Substitutions in an antibody Fv against a DUF6894 domain-containing protein

An aspartate on one of the target's helices lies in the midst of this binding site, with hydrophobic side chains and further acidic residues nearby and an arginine-bearing loop just beyond. The target is a DUF6894 domain-containing protein from Bradyrhizobium, possibly a single domain of it, and the binder is an antibody Fv. All structures and binding effects described here come from computation, and none has been measured.

Target sequence: MPRYFFNIHSAEPSTDDTGEDLPDDEAAWHDATVFAAEVLKDIDGRFRPGQEWSLEVTDEAGKLIFCINIRGAPRAERADRQKEEGRFT

Starting Fv: VH: EVKLVESGGGLVKPGGSLKLSCAASGFDFSDHVMSWVRQSPEKRLEWVAEVLRRGLVKYYPDTVTGRFTISRDNAKNILYLEMSSLRSEDTAMYYCTRLPGRSSPDDKKSYWGQGTLVTVSA VL: DILLTQSPASLSASVGETVTITCRASENIDKYLAWYQQKQGKSPQLLVYNADNLAEGVPSRFSGSGSDTQFSLKINTLQPEDFGTYYCQHYYSYPLTFGGGTKLEIK

Modelled complex:
């Protein structure tokens, strides 16, 4: 099975030097989304608006497979560019 | 019964290194965020490290960043603190702890070990 | 970093009295403040979380209050076992910080 590495990039970078054997890229994506959710839960809101981090998934050769970027933005700075989508009332 | 038992403290010279251990039992260690908190001889409490459940995401205050490394072994239920470039102001009782959070039922409880003493002296 | 300032730094009181200890935060921390009790020679023990919720097993004579920047711990009808040092701690953002402590002594 291929081995995948789950690296955190933030003000305090974290490198996964163990990795995890997973069947394919789809399994790695699933685990990445679970991991990102665990990080958000464990931080418990101490990650404040205006901060960001990313989760990079690489293979054993260091090739980037996926990236999940998480940014807490103040409503006025980002919401203006995400104009409301068609809602029916 | 939840137990947190620290070990590895001792006397070390300035510039030295030390590795602390904390054996955890009585709860599902791998499901919880773990922290180290120290208490100075003046009785001031300072949070010095935190590691999230997978052992990959870590946080430190500026006072120890670059000198201290928190880690965990979820298979053995052990929390570690590696300390390097030690200074006299690092002299303290070091506690392994599970600190409160703001949204989980488990946050109604906080667990602290008995502490292990680190003395940094010429 | 968020500074927590406790008042008073020390307090003398008699068994049966009611006392109040305060904690002021340098920034708005909403309700994310805990109180701890530390008896001589022991590790700190959680009393209150989220400003006003008693931790499991804590006697009802303890109560917390406040929000944003002003917080209080009240101890009604002091008992002999209540003497020790009390600390506040926030968990609003990193870094986590503690107050300087309030030593409660028997008069």
């Amino acid at each position: 099975m291929p081995r995948y590495f789950f690296n955190i990039h933030s003000a305090e970078p974290s490198t996964d030097d163990t990795g995890e054997d997973l069947p394919d890229d789809e399994a790695a994506w699933h685990d990445a989304t679970v991991f990102a959710a665990e990080v958000l839960k464990d931080i418990d809101g101490r990650f404040r608006p205006g901060q960001e981090w990313s989760l990079e998934v690489t293979d054993e050769a260091g090739k980037l497979i996926f990236c999940i970027n998480i940014r807490g933005a103040p409503r006025a700075e980002r919401a203006d560019r995400q104009k409301e989508e068609g809602r029916f009332t | 019964e939840v137990k947190l038992v620290e070990s590895g403290g001792g006397l070390v010279k300035p510039g030295g290194s030390l590795k602390l251990s904390c054996a955890a039992s009585g709860f599902d260690f791998s499901d919880h965020v773990m922290s180290w908190v120290r208490q100075s001889p003046e009785k001031r409490l300072e949070w010095v490290a935190e590691v999230l459940r997978r052992g990959l995401v870590k946080y430190y205050p500026d006072t120890v960043t670059g000198r201290f490394t928190i880690s965990r072994d979820n298979a053995k239920n052990i929390l570690y603190l590696e300390m390097s470039s030690l200074r006299s102001e690092d002299t303290a009782m070091y506690y392994c702890t599970r600190l409160p959070g703001r949204s989980s039922p488990d946050d109604k409880k906080s667990y602290w070990g008995q502490g292990t003493l680190v003395t940094v002296s010429a | 970093d968020i500074l927590l300032t406790q008042s008073p730094a020390s307090l003398s009181a008699s068994v049966g009295e009611t006392v109040t200890i305060t904690c002021r935060a340098s920034e708005n921390i909403d309700k994310y403040l805990a109180w701890y009790q530390q008896k001589q020679g022991k590790s700190p023990q959680l009393l209150v979380y989220n400003a006003d919720n008693l931790a499991e097993g804590v006697p009802s004579r303890f109560s917390g209050s406040g929000s944003d920047t002003q917080f209080s711990l009240k101890i009604n009808t002091l008992q002999p076992e209540d003497f020790g040092t009390y600390y506040c701690q926030h968990y609003y953002s990193y870094p986590l910080t503690f107050g300087g402590g309030t030593k409660l002594e028997i008069k």

Numbering is sequential along each chain. Antibody residues carry a VH or VL label, and unlabelled residues, such as that aspartate, Asp42, belong to the target. Each candidate is built on the baseline, the best design so far, and compared with it.

The first candidate is VH R54K, in CDR-H2, where the arginine forms salt bridges with Asp31 and Glu38 and rests against Phe35 on the target's helix. The substitution is predicted to be strongly deleterious, and no reliable bound pose emerges. Lysine keeps the charge, so the site probably needs arginine's longer reach and broad guanidinium group to span the carboxylates.

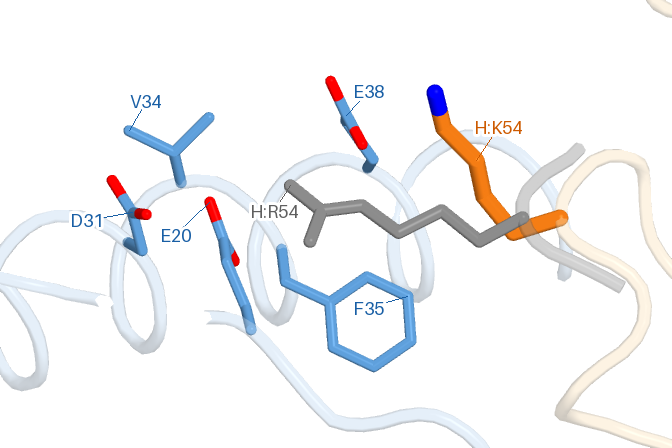
VH R54K near target Asp31, Phe35 and Glu38, with the old side chain in gray, the new one in orange and target residues in blue. Dashes in these pictures mark polar contacts in a single prediction; the text goes by what most predictions agree on, which may be fewer bonds.

VH L56H alters a leucine in the same loop that lies against Asp16 and Phe35 and hydrogen-bonds through its backbone to Ser14. The predicted effect is deleterious. Again the pose is uncertain, but a flat, polar imidazole may suit the surface of Phe35 less well than an aliphatic side chain.

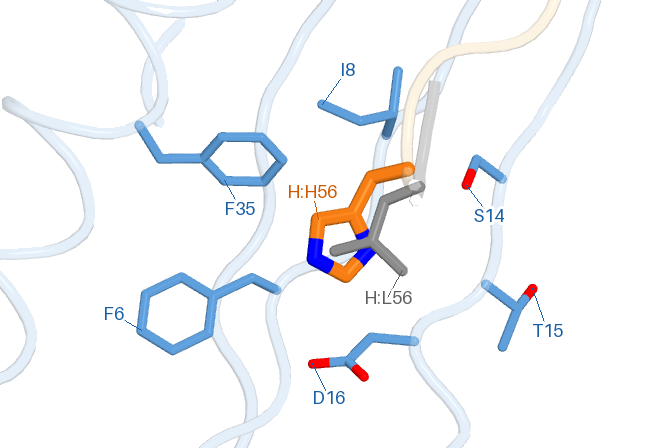
VH L56H, laid onto the baseline pose, with target Ser14, Asp16 and Phe35.

VH E50Q/L56I changes that leucine together with VH Glu50, which forms a salt bridge with Arg46. This pair is predicted to be beneficial and becomes the baseline. VH Ile56 nestles against Ser14, Asp16 and Phe35 without the backbone hydrogen bond, while VH Gln50 only grazes Arg46. The backbone of VL Tyr91 gains a hydrogen bond to Arg46, and VL Tyr92 lets go of Arg48. Better packing may outweigh the lost salt bridge, though this candidate cannot separate the substitutions.

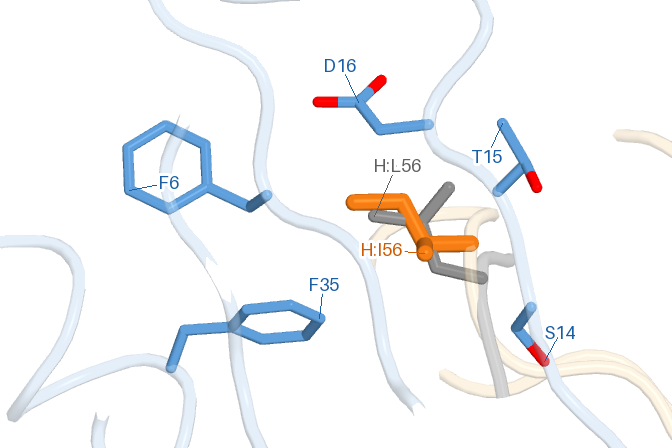
VH L56I beside target Ser14, Asp16 and Phe35.

VH Q50E/VL Y91L replaces the glutamine that grazes Arg46 and the CDR-L3 tyrosine whose backbone bonds to it. The combination is predicted to be neutral, so the baseline stays. The salt bridge returns, VL Leu91 keeps the backbone bond, and VH Arg102 pairs with Asp44. These gains bring no net advantage, perhaps because losing the tyrosine ring carries a cost of its own.

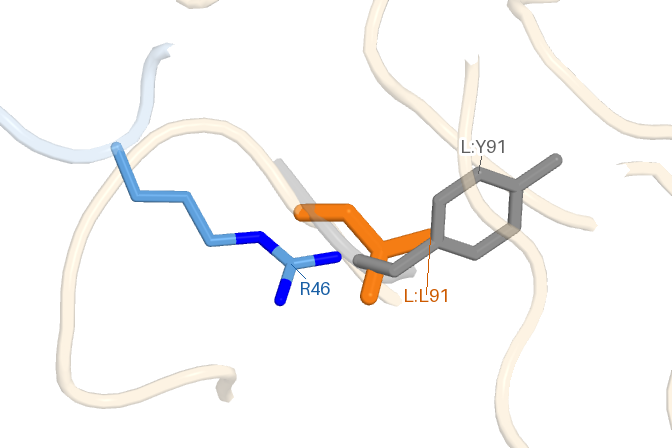
VL Y91L with target Arg46.

In VH V57N/G101R, the outgoing valine contacts Ile8 on a target strand, and the glycine, in CDR-H3, hardly reaches Asp44. The prediction is again neutral, and neither change is kept. VH Arg101 lies against Asp42 and Asp44 and hydrogen-bonds to the Asp42 backbone, but comes close to the like-charged Arg46. VH Asn57 merely brushes Ile8, and VH Leu52 loses Val39. Polar gains and hydrophobic losses may cancel.

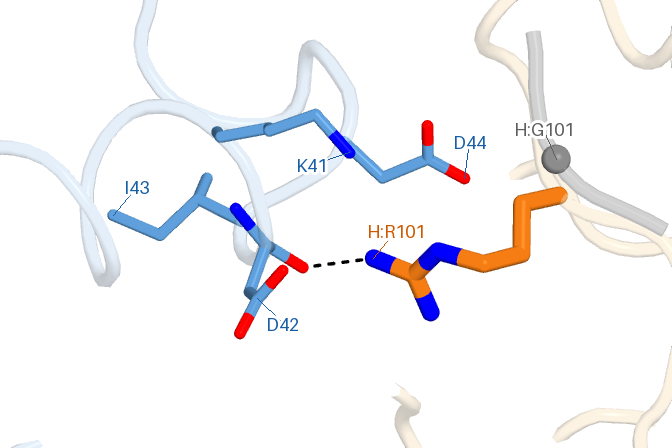
VH G101R near target Lys41, Asp42, Ile43 and Asp44.

VL P95T replaces a CDR-L3 proline that has no lasting contact with the target. It is predicted to be beneficial and is carried forward. The threonine makes no lasting contact either, but neighbouring VL Tyr94 now reaches Ile43, while VL Tyr91 loses its bond to Arg46. The effect appears indirect: removing proline's backbone constraint may let the loop place the tyrosine better.

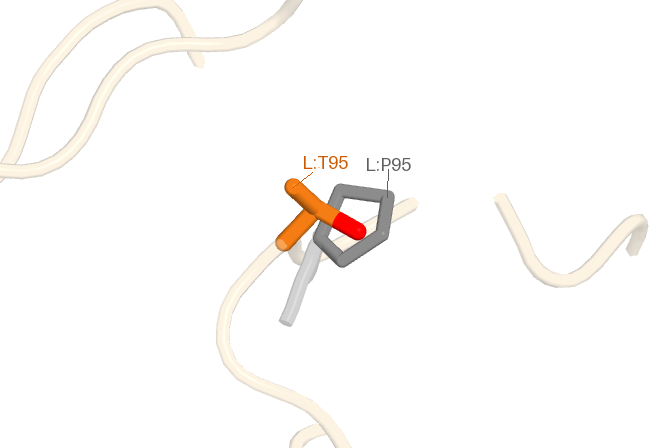
VL P95T, with no target residue near enough to be drawn.

VH Y59N/VL Y94L exchanges a tyrosine that skims Glu12 and Ile43 and another that packs against Ile43 and Arg46. Together they are predicted to be strongly deleterious. VH Asn59 has no stable contact, and VL Leu94 retains only Arg46. The smaller side chains probably leave Ile43 less covered, although the loss cannot be assigned to either alone.

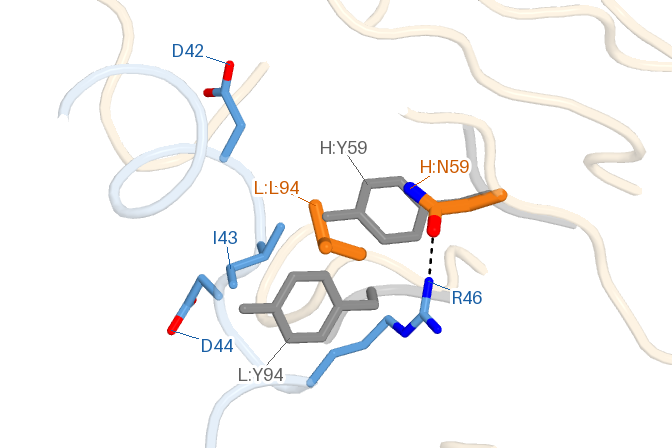
VH Y59N/VL Y94L near target Ile43 and Arg46, with the old binder laid onto the new pose.

VH Q50E is next tried alone, on a baseline in which the glutamine hydrogen-bonds to Arg46. The change is predicted to be beneficial and joins the baseline. Glutamate restores the salt bridge, and VH Arg53 gains packing against Asp42. A charged partner seems to serve Arg46 better than a neutral amide, which suggests that the earlier gain from VH E50Q/L56I came from the isoleucine.

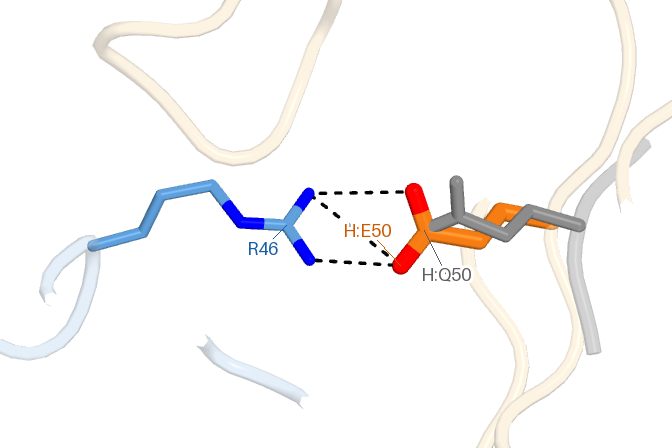
VH Q50E facing target Arg46.

VH R53W/S103I involves an arginine that lies against Glu38 and holds Asp42 by a salt bridge and a backbone hydrogen bond, and a serine that hydrogen-bonds to Asp44. A strongly deleterious effect is predicted, with no dependable pose. Both changes put bulky hydrophobic groups where carboxylates had polar partners, so either could be responsible.

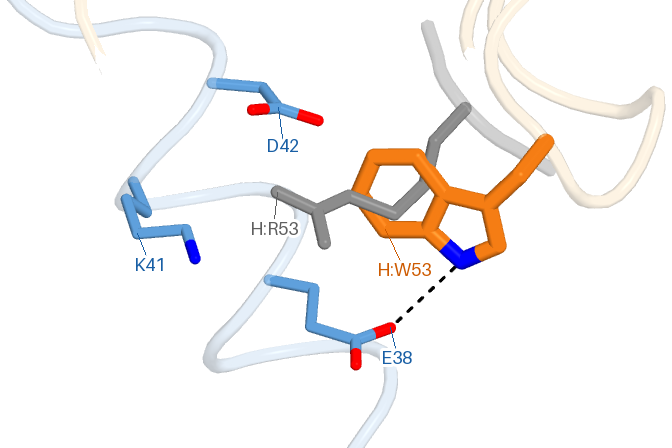
VH R53W near target Glu38, Lys41 and Asp42.

VH L52G concerns the CDR-H2 leucine seated against Val39 and Asp42. This is predicted to be strongly deleterious. Glycine scarcely meets Asp42, and VH Val57 also loses Ile8. Removing the side chain probably leaves a gap over the helix and loosens the surrounding loop.

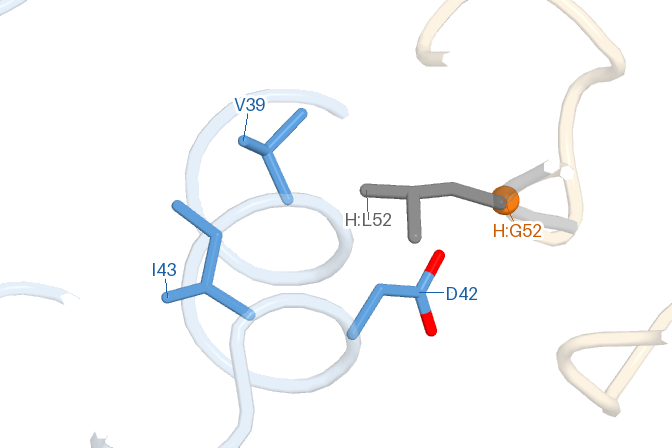
VH L52G with target Val39, Asp42 and Ile43.

VH L52Q/VL Y92V changes the same leucine along with a tyrosine in faint contact with Arg46 and Arg48. The pair, too, is predicted to be strongly deleterious. VH Gln52 keeps Asp42 but not Val39, and VL Val92 only brushes Gly45 and Arg46. VH Arg53 and VH Arg102 lose their backbone bonds to Asp42 and Asp44, though VL Ser93 gains one to Arg46. Like the glycine result, this fits a need for hydrophobic bulk against Val39, but the VL change may contribute.

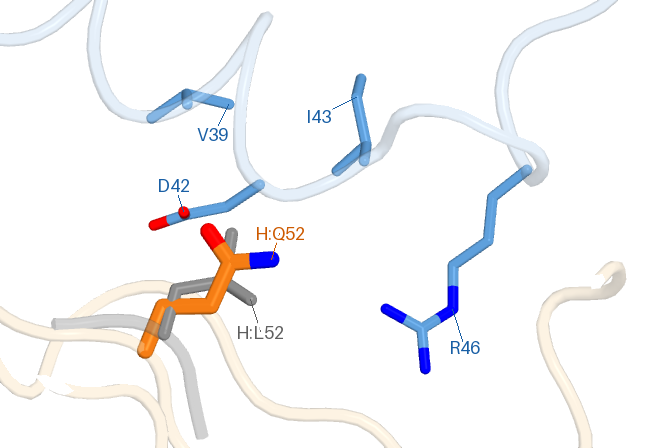
VH L52Q near target Val39, Asp42, Ile43 and Arg46.

VH R54Q/R102I replaces the arginine bridging Asp31 and Glu38 and the CDR-H3 arginine that hydrogen-bonds to the backbone of Asp44 and Gly45, near the like-charged Arg48. The predicted outcome is strongly deleterious. VH Gln54 keeps only Phe35, while VH Ile102 retains packing and its own backbone bond but cannot donate side-chain hydrogen bonds. Extra packing by VH Val57 and VH Tyr59 does not compensate. The lost polar interactions are the likely cost, shared in unknown proportion.

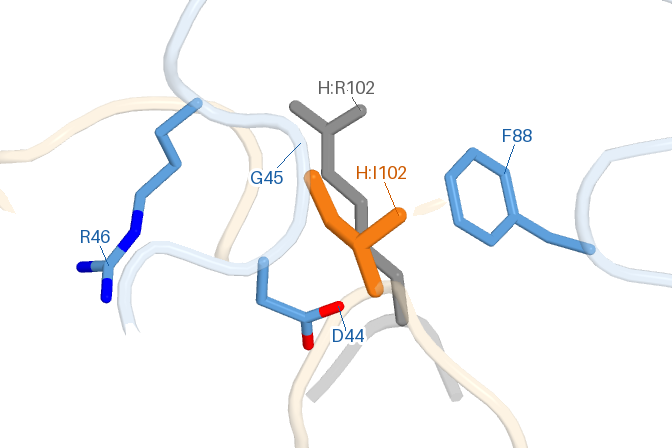
VH R102I by target Asp44, Gly45 and Arg46, with the old binder laid onto the new pose.

VH V57E returns to the valine that touches Ile8. It is predicted to be strongly deleterious. Glutamate still meets Ile8, and VH Arg102 gains a salt bridge with Asp44, but VH Leu52 loses Val39 and VH Arg53 loosens its hold on Asp42. Since asparagine here was tolerated, at least alongside VH G101R, the likely problem is burying a negative charge among hydrophobic residues.

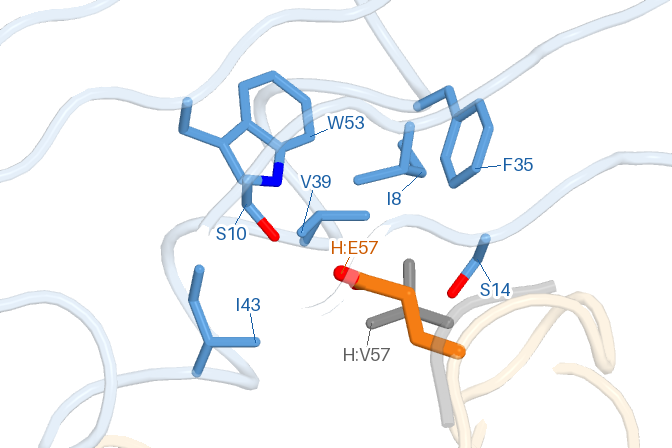
VH V57E among target Ile8, Phe35, Val39 and Ile43.

VH E50T/R102P alters the salt-bridge partner of Arg46 and the arginine bonded to Asp44 and Gly45. The prediction is strongly deleterious. VH Thr50 makes no persistent contact, and VH Pro102 packs against Asp44 and Arg46 but has no hydrogen to donate to a bond. New backbone bonds from VL Tyr91 and VL Ser93 to Arg46 apparently cannot replace what the pair removes.

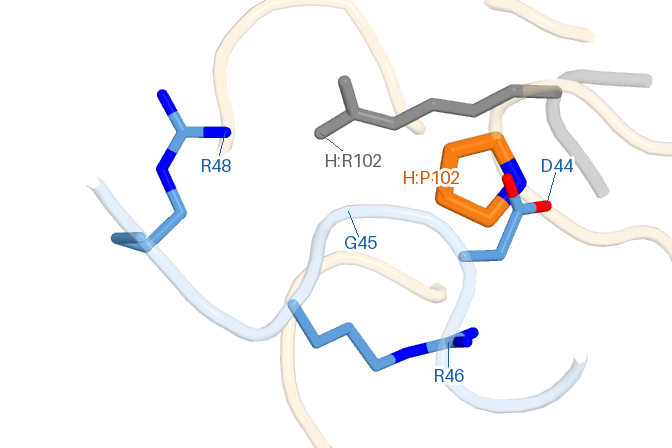
VH R102P beside target Asp44, Gly45, Arg46 and Arg48.

VH I56L restores the starting residue where isoleucine packs against Ser14, Asp16 and Phe35. The reversion is predicted to be deleterious, even though leucine regains the backbone hydrogen bond to Ser14. This isolates isoleucine's advantage, which plausibly comes from a beta-branched shape that fits this spot better than leucine or histidine.

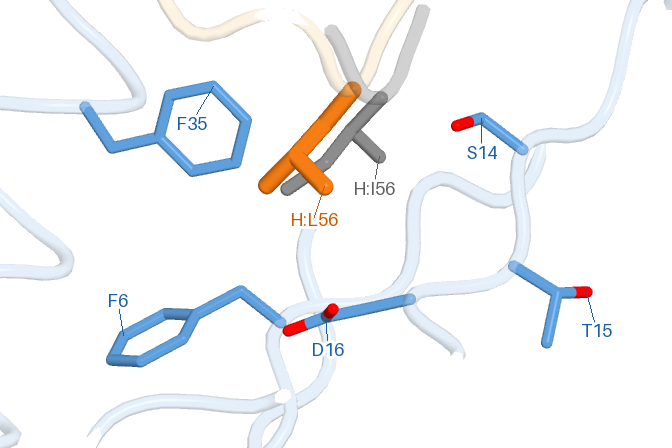
VH I56L with target Ser14, Asp16 and Phe35.

The best design overall is VH L56I/VL P95T, with VH Glu50 back as it began. It is predicted to be much better than the starting Fv, and its interface is modelled with confidence.

Final Fv: VH: EVKLVESGGGLVKPGGSLKLSCAASGFDFSDHVMSWVRQSPEKRLEWVAEVLRRGIVKYYPDTVTGRFTISRDNAKNILYLEMSSLRSEDTAMYYCTRLPGRSSPDDKKSYWGQGTLVTVSA VL: DILLTQSPASLSASVGETVTITCRASENIDKYLAWYQQKQGKSPQLLVYNADNLAEGVPSRFSGSGSDTQFSLKINTLQPEDFGTYYCQHYYSYTLTFGGGTKLEIK

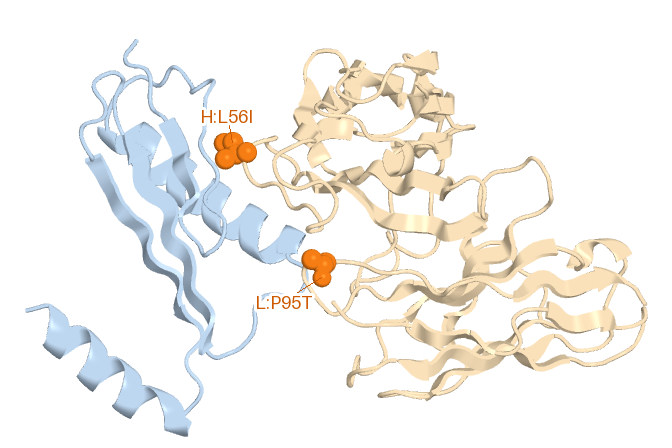
The final complex, with the target in pale blue, the binder in pale orange and the side chains that differ from the start as orange spheres.

Against this target, the predictions favor charged partners arranged around closely fitted hydrophobic packing. They favor arginine at VH 54 for Asp31 and Glu38, and glutamate at VH 50 for Arg46. VH Arg53 on Asp42, and VH Arg102 and VH Ser103 on the Asp44 loop, also look worth keeping, although they were changed only in pairs.

For packing, the predictions favor leucine at VH 52 over Val39, isoleucine at VH 56 against Phe35 and the adjacent loop, and an uncharged residue such as valine at VH 57 by Ile8. Tyrosines at VH 59 and VL 94 are best retained near Ile43, with threonine preferred to proline at VL 95. The changes to avoid are lysine at VH 54, histidine at VH 56, loss of hydrophobic bulk at VH 52, a negative charge at VH 57, and nonpolar replacements for the residues that hydrogen-bond to Asp42 and Asp44.